A glutamate near the end of a short helix is the landmark of the site explored here, an acidic patch beside strands that carry arginine, lysine and aromatic side chains. The target is a DUF4177 domain-containing protein from an Anaerolineae bacterium, and the binder is an antibody Fv.

Target sequence: MMKAHFHVPYSPEQPTVEHVESPIIYQREPLIWRYKLLTRDLDKHDTPPSEAELNELGAEGWEIAGIVAHGSRVYVYLKRVVS

Starting heavy and light chains: VH: DVQLQESGPSLVKPSQTLSLTCSVTGDSIRGGAWSWIRKFPGNRLEYMGYVFYGNGTNYNPSLKSRISITRDTSKNQYYLDLNSVTTEDTATYYCANTFFEYWGQGTLVTVSA VL: DIVLTQSPATLSVTPGNSVSLSCRASQSINEDLHWYQQKSHESPRLLIKYASYRHSGIPSRFRGRGRGTRFRLSINSVETEDFGMYFCQQDDTKPYTFGGGTKLEIK

Nothing was tested in an assay, so all structures and effects on binding are a model's predictions. Numbering runs sequentially along each chain and follows no antibody scheme. Each trial edits the parent sequence, meaning the best design so far. At the outset, the model cannot place the antibody on the target with confidence.

In the first trial, heavy D27S with light Y96T is predicted to be binding-neutral. The edits remove a charge from CDR-H1 and a ring from CDR-L3, but the placement stays uncertain and neither is kept.

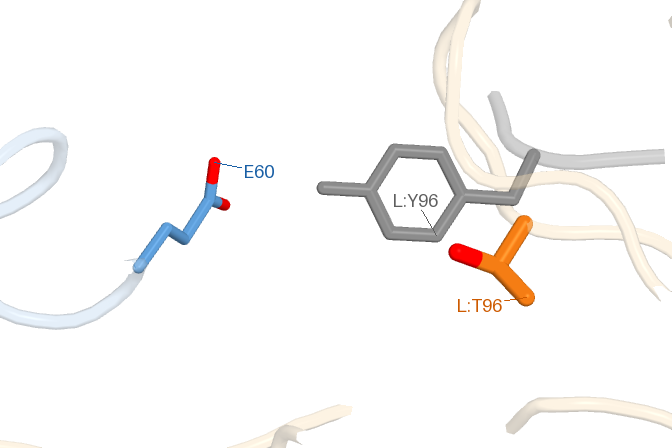
Light Y96T is shown with target E60, with the old side chain gray, the new one orange and target residues blue. Each close-up shows one of several predicted models, with close polar atoms joined by dashes; the text follows the consensus of the predictions, so the two can differ.

Heavy Y50H with light Y50F appears, in the model, to compromise binding. Each chain's second CDR loses a tyrosine hydroxyl. There are no dependable contacts to explain the drop, and the parent sequence stands.

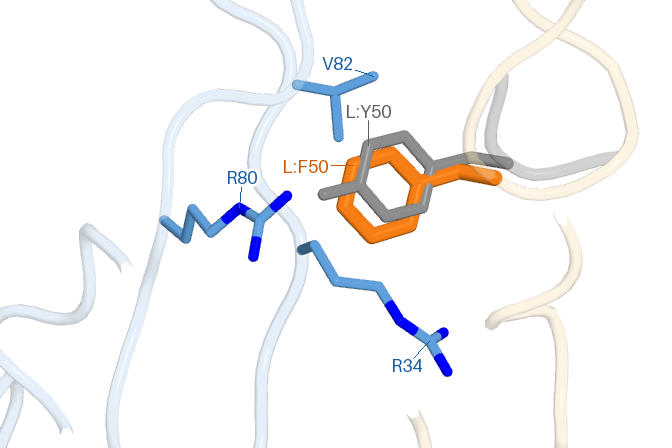
Light Y50F is shown with target R34, R80 and V82.

With heavy D27V and heavy G32V, predicted affinity stays about level. Two small hydrophobic side chains in CDR-H1 leave the docking unresolved, and neither is carried forward.

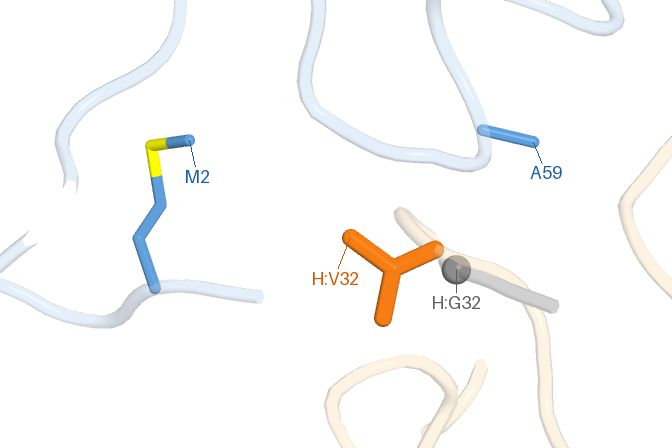
Heavy G32V is shown with target M2 and A59.

Heavy G32Y with heavy T98R is a predicted loss for binding. The pair adds bulk to CDR-H1 and a long, positive side chain to CDR-H3. It is set aside, with no reliable structure to say why it suffers.

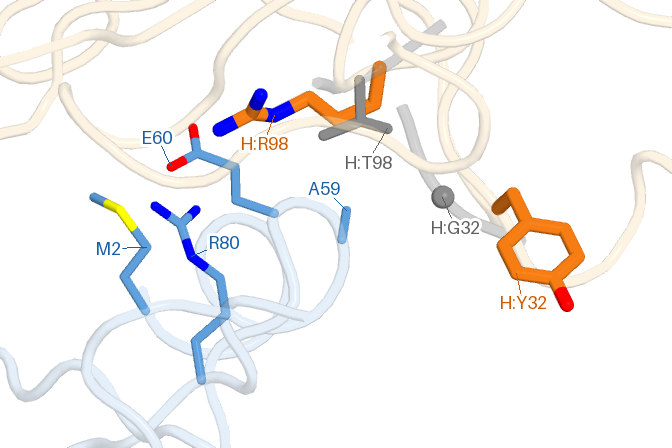
Heavy T98R and G32Y are shown with target M2, A59, E60 and R80.

Heavy A33G appears to weaken modelled binding. Glycine may loosen CDR-H1, though the complex is too uncertain to confirm this. The alanine stays.

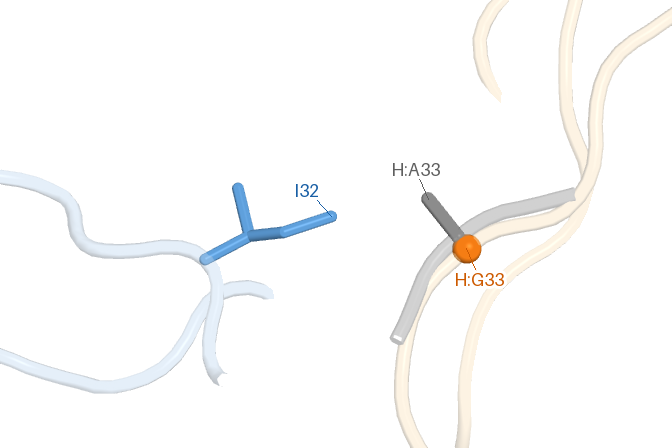
Heavy A33G is shown with target I32, with the old binder laid onto the new pose.

For heavy Y50F with light D92Y, predicted affinity rises. A credible binding mode now emerges. Heavy F50 in CDR-H2 rests against target E56 and E60 on the helix, while light Y92 in CDR-L3 just grazes target K36. Glutamate has a nonpolar stem beneath its charged tip, which may suit the phenyl ring. The edits share the credit, and both enter the parent sequence.

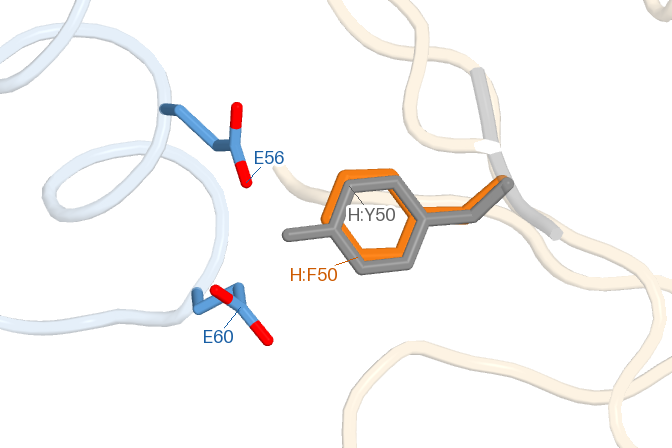
Heavy Y50F is shown with target E56 and E60.

Heavy F52Y with light D32L is a computed gain for binding. Heavy F52 lay against target N55, E56 and A59; tyrosine keeps the latter two contacts and adds a hydrogen bond to E56. In CDR-L1, an aspartate that only brushed target R34 becomes a leucine nestled against target W62, a natural hydrophobic partner. Elsewhere, heavy F99 reaches target E60, and light Y53 leans on and hydrogen-bonds to target R34. Either edit could be responsible, and both are kept.

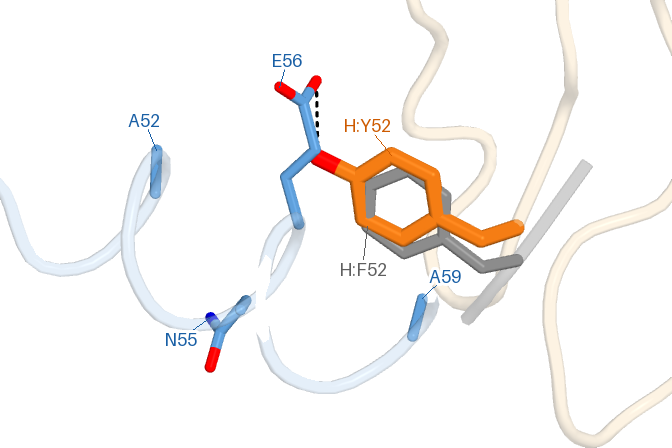
Heavy F52Y is shown with target A52, N55, E56 and A59.

Light Y50Q appears to compromise predicted binding. This CDR-L2 tyrosine lies against target R34 and V82 and hydrogen-bonds to target R80. Glutamine retains the packing but loses the bond, and light Y92 slips off target K36. Those losses may explain the drop, and the edit is discarded.

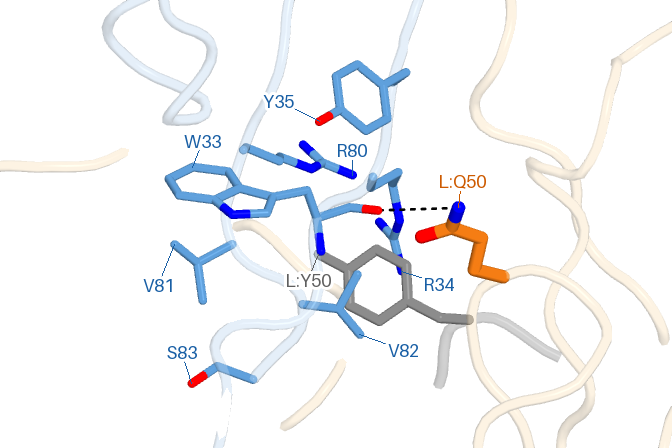
Light Y50Q is shown with target R34, R80, V82 and their neighbors.

For light Y50G, modelled affinity rises. The tyrosine's contacts all go, but the glycine backbone hydrogen-bonds to target R34. That arginine also gains a hydrogen bond from light S52 and contact with light L32, while losing light Y53. Framework residue light K49 settles against target V82.

The bond to target R80 is thus dispensable if something replaces it. Glutamine probably gives it up while still occupying the space, whereas glycine lets the loop fit more closely. Light G50 joins the parent sequence.

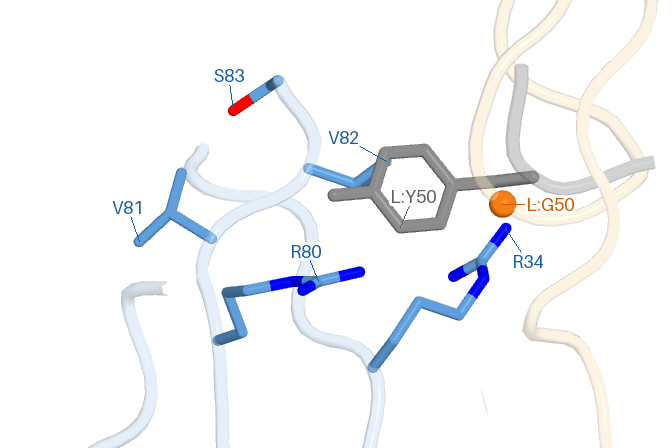
Light Y50G is shown with target R34, R80, V81, V82 and S83.

Light Y53F with light Y96F is a large predicted loss for binding. In the parent sequence, light Y53 lies across target I32, V82 and S83, and light Y96 hydrogen-bonds to target E60. With both hydroxyls removed, the model no longer finds a trustworthy arrangement. The bond to E60 is the natural suspect, since phenylalanine cannot make it, but this trial does not separate the edits. Neither is kept.

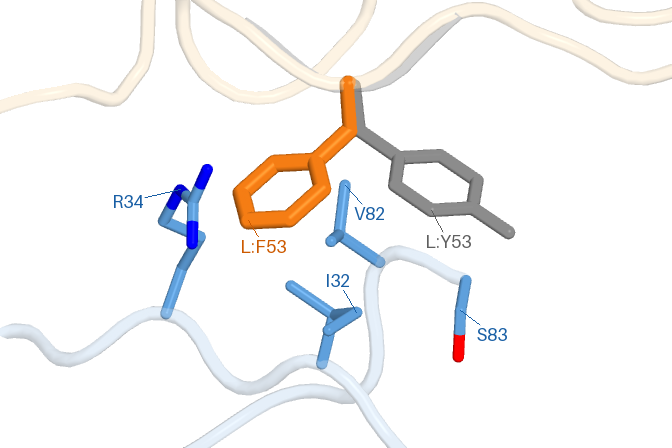
Light Y53F is shown with target I32, R34, V82 and S83, with the variant laid onto the earlier design's pose.

Heavy F50Y with light K49N appears to compromise computed binding severely. The first edit returns a hydroxyl to the ring beside target E56 and E60. The second shortens a lysine that touches target V82 and hydrogen-bonds to its backbone. The docking becomes uncertain again. A crowded ring or a lost reach to V82 could each be the cause, and the parent sequence stands.

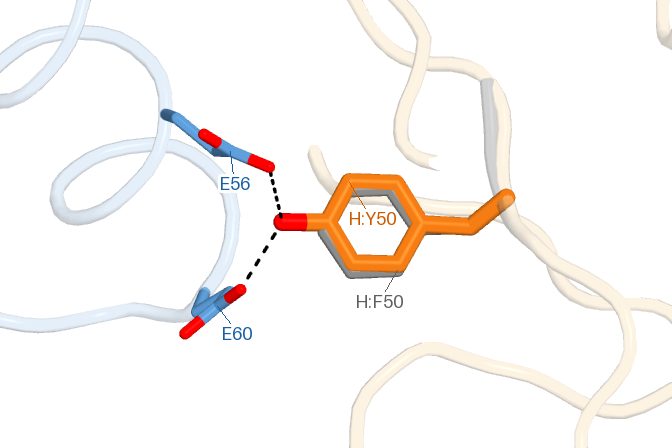
Heavy F50Y is shown with target E56 and E60.

For light N30W, predicted affinity rises. The CDR-L1 asparagine hardly reached target Y35, whereas tryptophan spreads over target Y35, K36, L37 and Y77. Light Y92 also gains a hydrogen bond to the backbone of target L37, though heavy F99 loses touch with target G61. A broad indole ring plausibly suits this strand surface of aromatic and aliphatic groups, and the edit is kept.

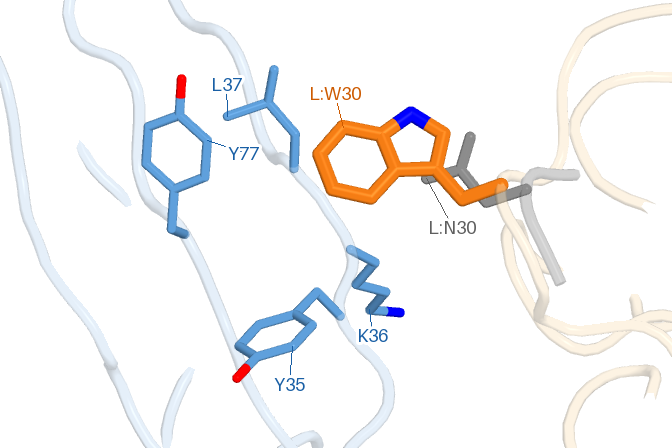
Light N30W is shown with target Y35, K36, L37 and Y77.

Light Y53F, now alone, is predicted to be roughly binding-neutral. Phenylalanine covers target I32, V82 and S83 just as tyrosine does, although heavy Y53 loses its hydrogen bond and packing with target N55. The light-chain hydroxyl seems unnecessary, which points to light Y96F as the costly half of the earlier pair, with the caveat that the parent sequence has since changed. The edit is not carried forward.

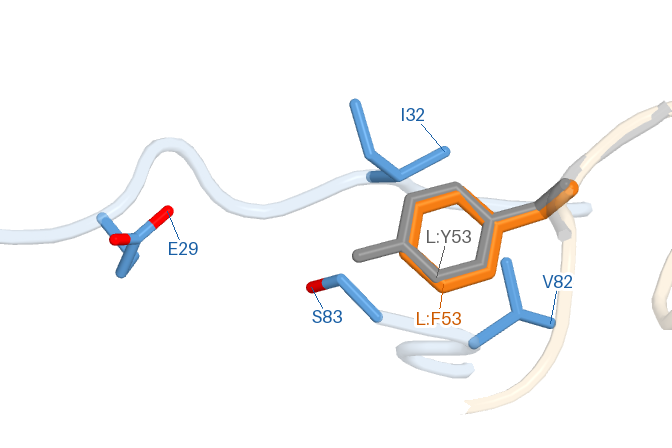
Light Y53F is shown with target E29, I32, V82 and S83.

Heavy Y52R with heavy Y53W appears to weaken modelled binding sharply. These CDR-H2 tyrosines hydrogen-bond to target E56 and N55, respectively, and both rest on target A59. After the edits, the antibody cannot be placed reliably. Arginine might seem a good match for glutamate, but the larger pair may fit the helix poorly. Both edits are dropped.

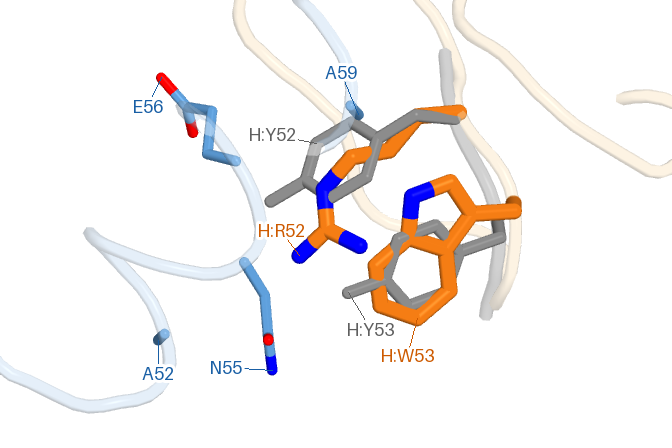
Heavy Y53W and Y52R are shown with target A52, N55, E56 and A59, with the variant laid onto the earlier design's pose.

For heavy Y52F with light W30N, predicted affinity falls steeply. Heavy F52 still lies along the helix but cannot hydrogen-bond to target E56, and light N30 merely skims target Y35 and K36. The hydrogen bonds from light S52 to target R34 and from light Y92 to target L37 disappear too, while light Y53 shifts from target S83 toward R34. Undoing two earlier edits seems to loosen the hold on both helix and strands, and the variant is discarded.

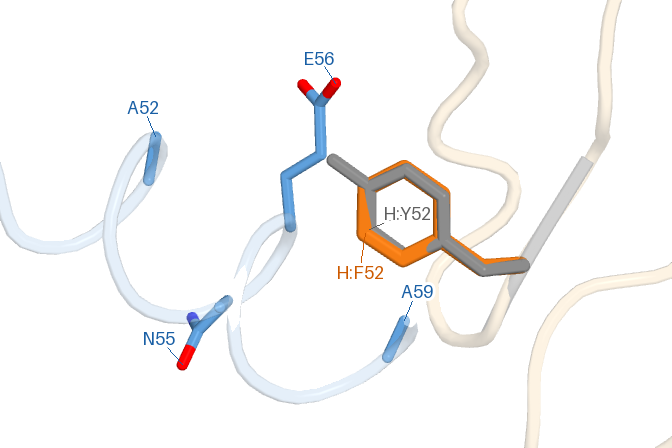
Heavy Y52F is shown with target A52, N55, E56 and A59.

Heavy A33V with heavy F99Y is close to binding-neutral in the model. Valine turns a faint touch on target A59 into packing against A59 and E60. The CDR-H3 tyrosine keeps the phenylalanine's contact with target R80, and also lies against target E60 and hydrogen-bonds to its backbone. The added contacts do not explain the flat result, and neither edit is kept.

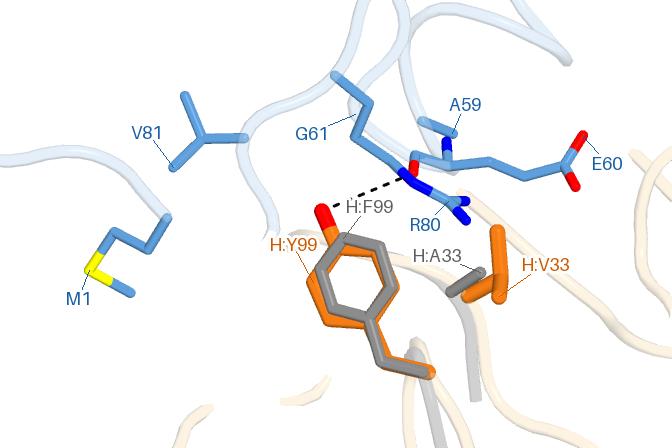
Heavy F99Y and A33V are shown with target A59, E60, R80 and nearby residues.

The best design is the one that emerged from the light N30W trial. It carries heavy Y50F and F52Y with light N30W, D32L, Y50G and D92Y. Its predicted binding is far better than that of the start, with moderate confidence in the modelled interface.

Final heavy and light chains: VH: DVQLQESGPSLVKPSQTLSLTCSVTGDSIRGGAWSWIRKFPGNRLEYMGFVYYGNGTNYNPSLKSRISITRDTSKNQYYLDLNSVTTEDTATYYCANTFFEYWGQGTLVTVSA VL: DIVLTQSPATLSVTPGNSVSLSCRASQSIWELLHWYQQKSHESPRLLIKGASYRHSGIPSRFRGRGRGTRFRLSINSVETEDFGMYFCQQDYTKPYTFGGGTKLEIK

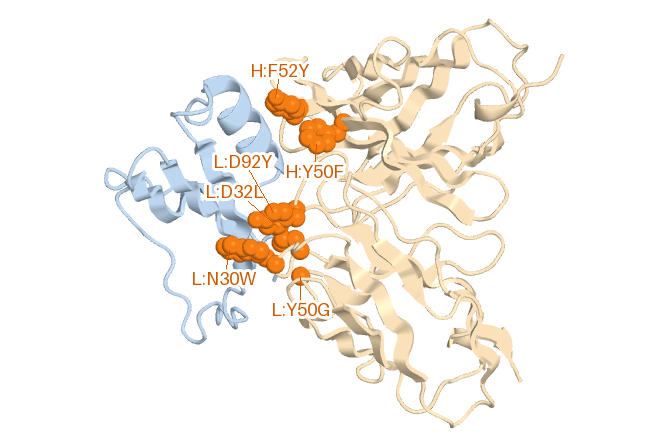
The whole final complex is shown with the target pale blue, the binder pale orange and the side chains that differ from the start as orange spheres.

On the target's helix, the predictions favor aromatic rings backed by polar partners. Heavy F50 covers target E56 and E60, heavy Y52 and N58 hydrogen-bond to E56, light Y96 hydrogen-bonds to E60, and light K94 forms salt bridges with both glutamates.

Along the strands, the predictions favor a broad ring at light 30 for target Y35, K36, L37 and Y77, leucine at light 32 for target W62, and tyrosine at light 92 beside target K36. Glycine at light 50 suits target R34, and light D91 balances the charge of target R80. At the neighboring loops, light K49 reaches the backbone of target V82, and either tyrosine or phenylalanine serves at light 53. The single edits give the clearest support to light W30 and G50.

The predictions argue against glutamine at light 50 and, less directly because the edits came in pairs, against removing the hydroxyls of heavy Y52 or light Y96, enlarging heavy 52 and 53 together, or shortening light K49 while restoring tyrosine at heavy 50.